Replacements in a nanobody against a RelE/ParE family toxin

The target, a type II toxin-antitoxin system RelE/ParE family toxin from Actinomycetes, had this sequence: MSDRYDLLVARPARRALTQELPIKIAMAVWELLDGALRNDPYRVGKPLRDPFVGQWVARRSSYRVRYRIDEDKHAVVVLDVRARADAYHPRRA

The starting binder, a nanobody of 113 residues, had this one: EVQLVESGGGVVQPGGSLRLSCVASRITLRGGRMAWYRQTPGNQRDWLATIVSAGITFYADSVKGRFTVSRDNAKNTVYLQMNSLRPEDTALYYCRDIKKGYWGQGTLVTVSS

A model of the two together, with the target as the first chain:
Amino acid sequence: MSDRYDLLVARPARRALTQELPIKIAMAVWELLDGALRNDPYRVGKPLRDPFVGQWVARRSSYRVRYRIDEDKHAVVVLDVRARADAYHPRRA
Amino acid sequence: EVQLVESGGGVVQPGGSLRLSCVASRITLRGGRMAWYRQTPGNQRDWLATIVSAGITFYADSVKGRFTVSRDNAKNTVYLQMNSLRPEDTALYYCRDIKKGYWGQGTLVTVSS
């Protein structure tokens, strides 16, 4: 059964995974991308509103992933990955 | 039967370089999650580097900046380029298909003057 989505990772997300995120967060993100996200991208996250209509976000305790779903190619395109804000320097702390 | 065969180990002086190869047979490394580990006597195998299907790589802090993992899908081969080698890098080096759990036989790297 080959109904899993293909996974495409845009340059900003690739840079985050390989250069910017702490290694443990980056590996956890990869587990989500290559697992649940490819299996069911509509269940894993929630659709975004303006100005990002057509895009989706999946949130976890230490990170979030922004993506879009390309049904013509049966692919999920990962657009951005961010760690959650530093506990010492959140905007309101 | 599935085989992972490492090669390229040898004796090198501190500061030197080696490139290890891991050739797979009867499985494709394309799309796989491949990793390098090393082991010294009396210790567990230590994770060093991982390459995943999108060509994204992850490294342990102890080797980041000195080691580079790469993959050649046409040759069904994963490489570990090791630069700025130190005596503490002396170990038996293994490649592994993480998802399928296969290990290679290992290739010995000795860093000494």

Residues are numbered sequentially along each chain, not by an antibody scheme. The site was largely helical, with a hydrophobic patch around target L17, I23, A26, M27 and W30, flanked by basic R14 and acidic E31 and D34. The binder covered the patch with V52, A54, I56 and F58 from CDR2 and W47 from the framework. Its R33, in CDR1, paired with target E31, and its K99, in CDR3, with target D34.

All structures and effects here came from comparing computed models, not from measurement. Each mutant was built on, and judged against, the best design so far, called the working design. Replacements always refer to the binder.

1. R33K+F58L was a far poorer predicted binder. The ring of F58 had rested against target I23, A26, M27 and W30, and the mutant had no reliable placement on the target. Lysine preserves the charge of R33, whereas leucine is smaller than phenylalanine and lacks its flat face, so F58L seemed the likelier cause.

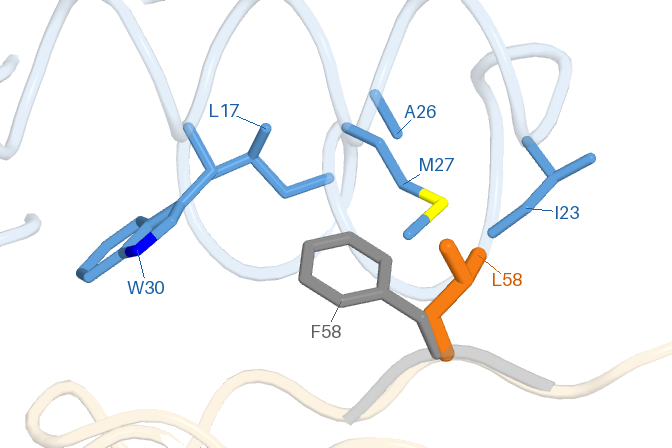
F58L, overlaid on the earlier pose, is shown with target L17, I23, A26, M27 and W30, with the old side chain gray, the new one orange and target residues blue. Here and below, any dashes link polar atoms that lie close in one sampled model; the text counts only contacts that most of the models share.

2. F58Y+Y59H was predicted to be neutral, and the starting design stayed. Tyrosine kept the ring's packing and added hydrogen bonds to target W30 and the backbone of L17, while position 59 still only grazed target I23. Small gains elsewhere came with losses, including the backbone hydrogen bond between binder A54 and target R14. Extra hydrogen bonds brought no net benefit.

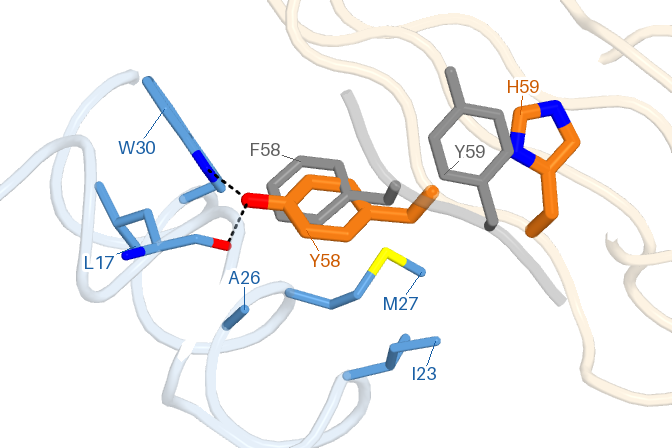
F58Y+Y59H is shown with target L17, I23, A26, M27 and W30.

3. With S53K+I56K, predicted affinity fell sharply. S53 had been marginal to the interface, but I56 had nestled among target V9, R14, L17, T18 and W30. The mutant's position was uncertain; plausibly, lysine at 56 put a charge into greasy surroundings, next to an arginine of the same sign.

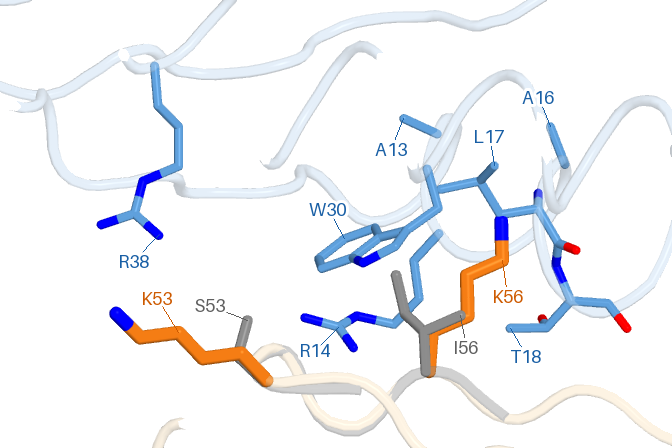
S53K+I56K is overlaid on the earlier pose near target R14, L17, T18, W30 and R38.

4. I56K+T57S was also predicted to bind far worse, with no dependable binding mode. T57 had only brushed target T18, and serine is a mild substitute for it. Two large losses sharing I56K strengthened the suspicion against lysine there.

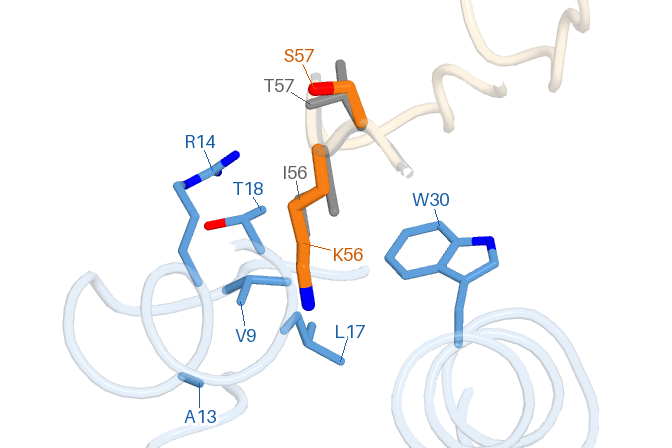
I56K+T57S is overlaid on the earlier pose near target V9, R14, L17, T18 and W30.

5. R33Y+F58Y was predicted to be harmful, though less severely. Its modelled placement was too doubtful for contacts to be read. Since Y58 had been tolerated in mutant 2, suspicion fell on Y33, a bulky neutral ring replacing the flexible arginine that had reached target E31.

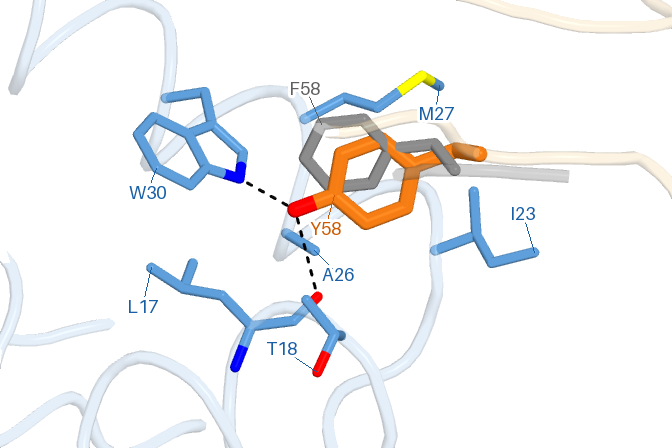
F58Y is shown among target L17, T18, I23, A26, M27 and W30.

6. I56E+K99R was predicted to be strongly deleterious, and no clear pose emerged. Arginine could in principle have kept the salt bridge from position 99 to target D34. Glutamate at 56 was the harsher change, suggesting that this hydrophobic niche disfavored either charge, even with target R14 nearby.

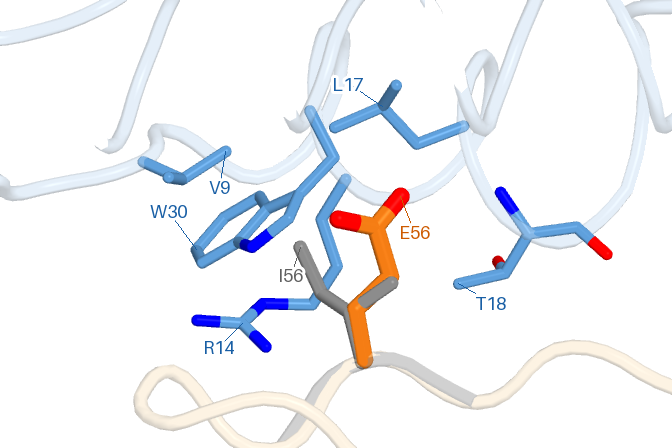
I56E is overlaid on the earlier pose near target V9, R14, L17, T18 and W30.

7. Predicted affinity dropped steeply for V52W+F58N, which could not be placed with confidence. V52 and F58 had both leaned on target W30. Tryptophan may have crowded the spot that valine filled, and small, polar asparagine could hardly cover the patch as the ring had. Either might have sufficed.

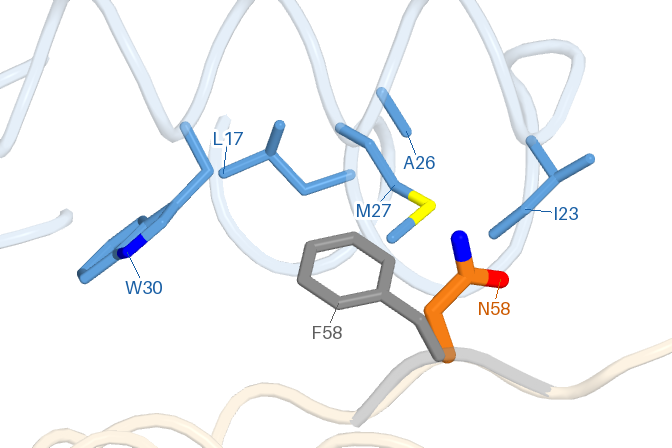
F58N is overlaid on the earlier pose near target L17, I23, A26, M27 and W30.

8. R33A+S53A was predicted to be harmless but no help, and was not kept. A33 gave up the salt bridge to target E31, A53 settled against target W30, and binder I56 lost its packing on target T18. Either the bridge was worth little or the new packing compensated. The trouble with Y33 was therefore probably more than a missing charge.

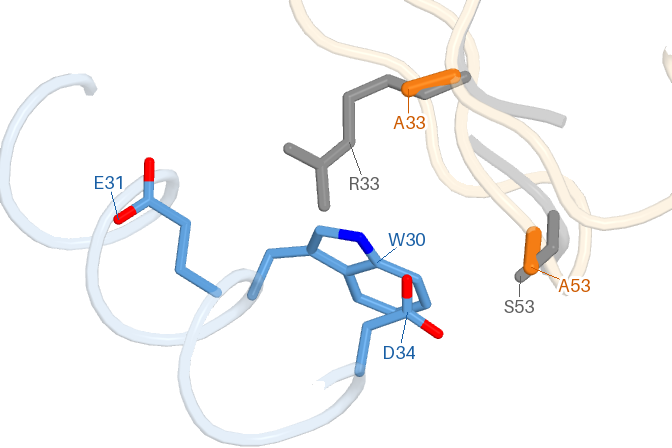
R33A+S53A is shown with target W30, E31 and D34.

9. Y59I+I98E was a better predicted binder and became the working design. Position 59, in CDR2, only grazed target I23 before and after, and position 98, in CDR3, made no consistent contact in either form. The contacts did not explain the gain, and neither replacement could be credited alone.

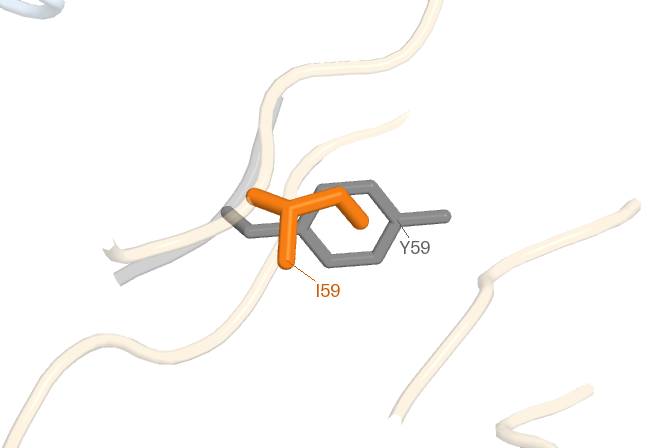
Y59I is shown, with no target residue close enough to be drawn.

10. G55D+I59Y left predicted affinity about unchanged, so the working design kept G55 and I59. Where glycine had hardly reached target R14, aspartate lay against it and formed a salt bridge, but binder A54 lost its backbone hydrogen bond to that same residue. One interaction may simply have paid for the other. The restored Y59 remained peripheral.

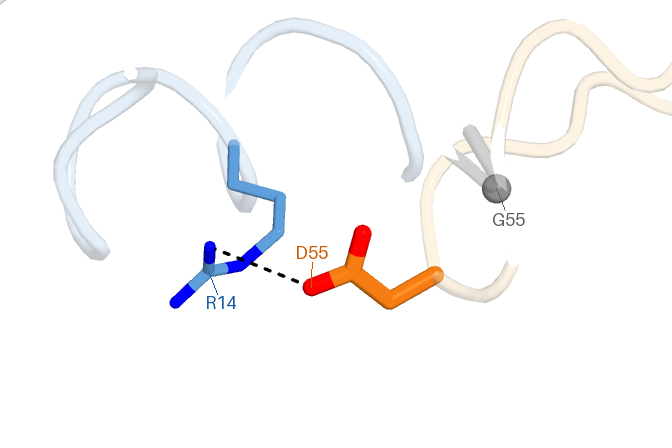
G55D is shown with target R14.

11. R33K+A54L was predicted to bind better, and both replacements were carried forward. In the working design R33 had been only loosely near target M27 and E31, whereas K33 made a salt bridge with E31. L54 kept the backbone hydrogen bond to target R14 and extended onto L7 and W30, although binder I56 lost contact with target V9. Added hydrophobic cover, the recovered ion pair or both could have accounted for the gain. Lysine's presence here also pointed back to F58L as the problem in mutant 1.

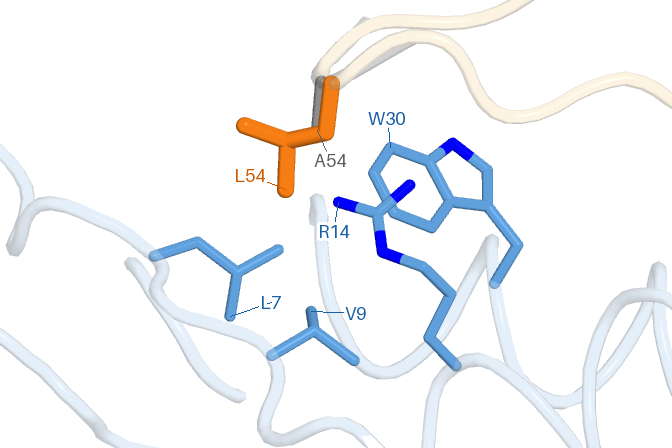
A54L is shown with target L7, V9, R14 and W30.

12. L54G+F58Q was predicted to be very harmful, leaving no trustworthy pose. Glycine removed the side chain that had reached target L7 and W30, and glutamine put a polar amide where the ring had covered I23, A26, M27 and W30. The combined loss of hydrophobic surface was the likely reason.

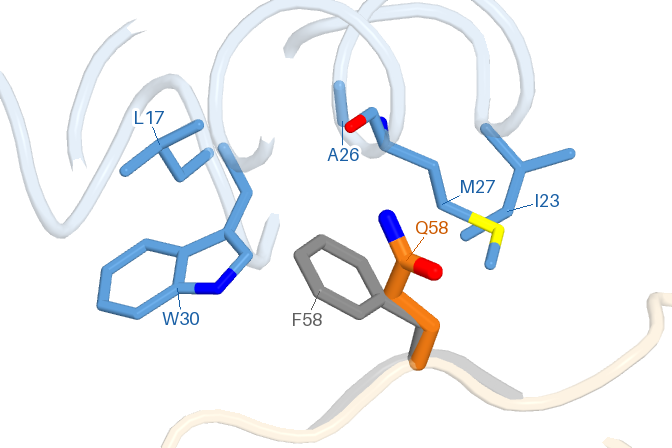
F58Q is overlaid on the earlier pose near target L17, I23, A26, M27 and W30.

13. S53G+F58G was a much poorer predicted binder, again without a settled position. S53 had only skimmed target W30, so emptying the space filled by F58 probably mattered more. Two new glycines may also have loosened CDR2.

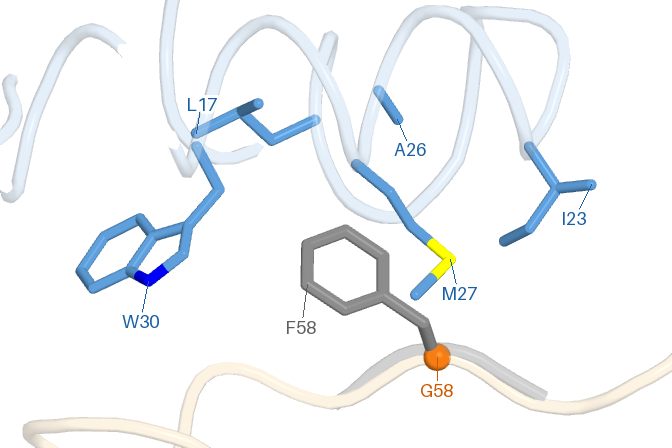
F58G is overlaid on the earlier pose near target L17, I23, A26, M27 and W30.

14. For T50Y+V52F, predicted affinity fell a long way and the pose became unreliable. T50 had lain lightly by target M27, and V52 against W30. Aromatic rings often suit such partners, but here there was probably no room for them, echoing the mutant that carried V52W.

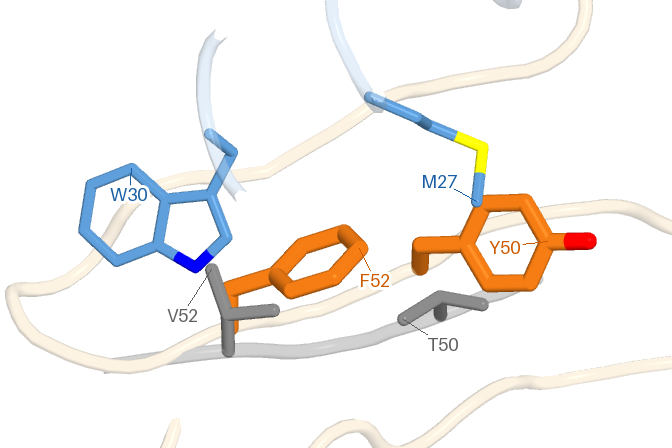
T50Y+V52F is shown with target M27 and W30.

15. K33P+L54E was predicted to bind much worse. P33 had no lasting contact in place of the salt bridge to target E31. E54 lost the packing on target L7 and W30 and the backbone hydrogen bond to R14, which it now scarcely reached despite their opposite charges. Because alanine had been tolerated at 33, the likelier causes were a charge at hydrophobic position 54 or backbone strain from proline.

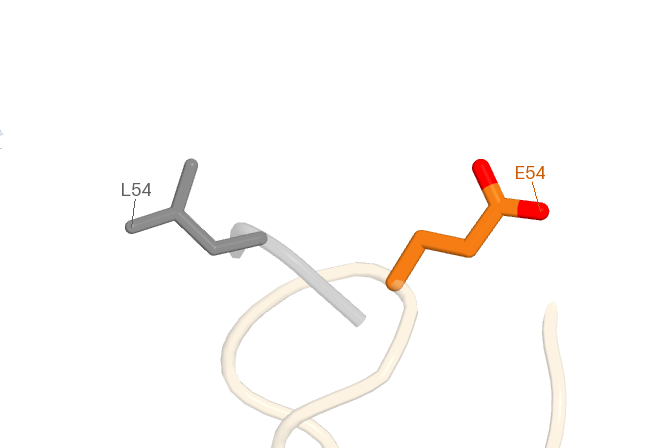
L54E is shown with the old binder overlaid on the new pose and no target residue close enough to be drawn.

16. I56G+T57P was predicted to be highly deleterious and yielded no convincing pose. I56 had been resting on target T18 and W30, and T57 had just touched T18. Glycine stripped away that hydrophobic side chain while proline constrained the backbone beside it, and this mutant could not separate the two effects.

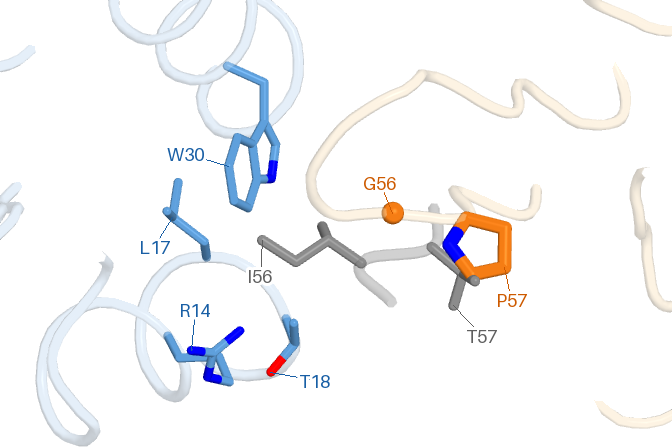
I56G+T57P is shown with target R14, L17, T18 and W30.

17. L29I+G55D+T57P was predicted to be beneficial and became the working design. P57 sat against target T18 more fully than threonine had, and D55 made a backbone hydrogen bond with target R14, while binder L54 lost its packing on target W30. Position 29, in CDR1, stayed out of regular contact. Proline may have steadied CDR2, though the three replacements shared the credit. Its tolerance here implicated I56G in the previous loss.

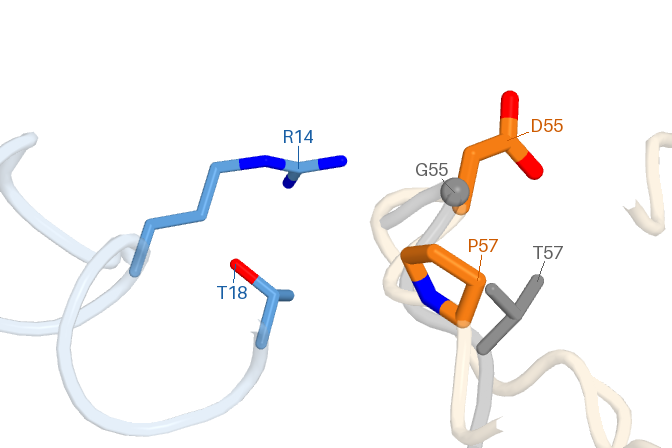
G55D+T57P is shown with target R14 and T18.

Mutant 17 was the best design overall, and a far better predicted binder than the start. It carried L29I+R33K+A54L+G55D+T57P+Y59I+I98E, and its interface was modelled with confidence.

Its sequence was: EVQLVESGGGVVQPGGSLRLSCVASRITIRGGKMAWYRQTPGNQRDWLATIVSLDIPFIADSVKGRFTVSRDNAKNTVYLQMNSLRPEDTALYYCRDEKKGYWGQGTLVTVSS

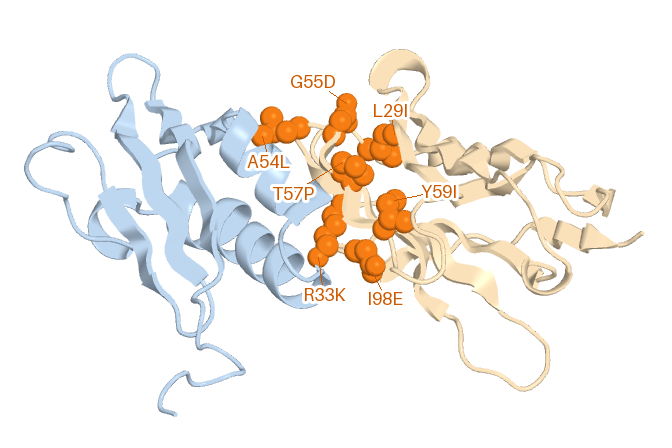
The whole final complex is shown with the target pale blue, the binder pale orange and side chains that differ from the start as orange spheres.

The predictions favored, above all, a close hydrophobic fit around target W30. Binder position 58 called for an aromatic ring, phenylalanine or tolerably tyrosine, which in the final design covered target L17, I23, A26, M27 and W30. Position 56 was best left as isoleucine and position 52 as compact valine, both against W30. W47, never varied, covered target I23 and M27.

Around that core, the favored design had leucine at 54 against target V9, backbone hydrogen bonds from positions 54 and 55 with target R14, and proline at 57 against target T18. Lysines at 33 and 99 met target E31 and D34, although the bridge at 33 appeared dispensable and the one at 99 was never tested alone.

The predictions argued against non-aromatic residues at 58, charge or glycine at 56, glutamate or glycine at 54, large rings at 50 and 52, and tyrosine or proline at 33. Because replacements always came in combination, these warnings were inferences, firmest at 56 and 58, where the pattern recurred with different partners.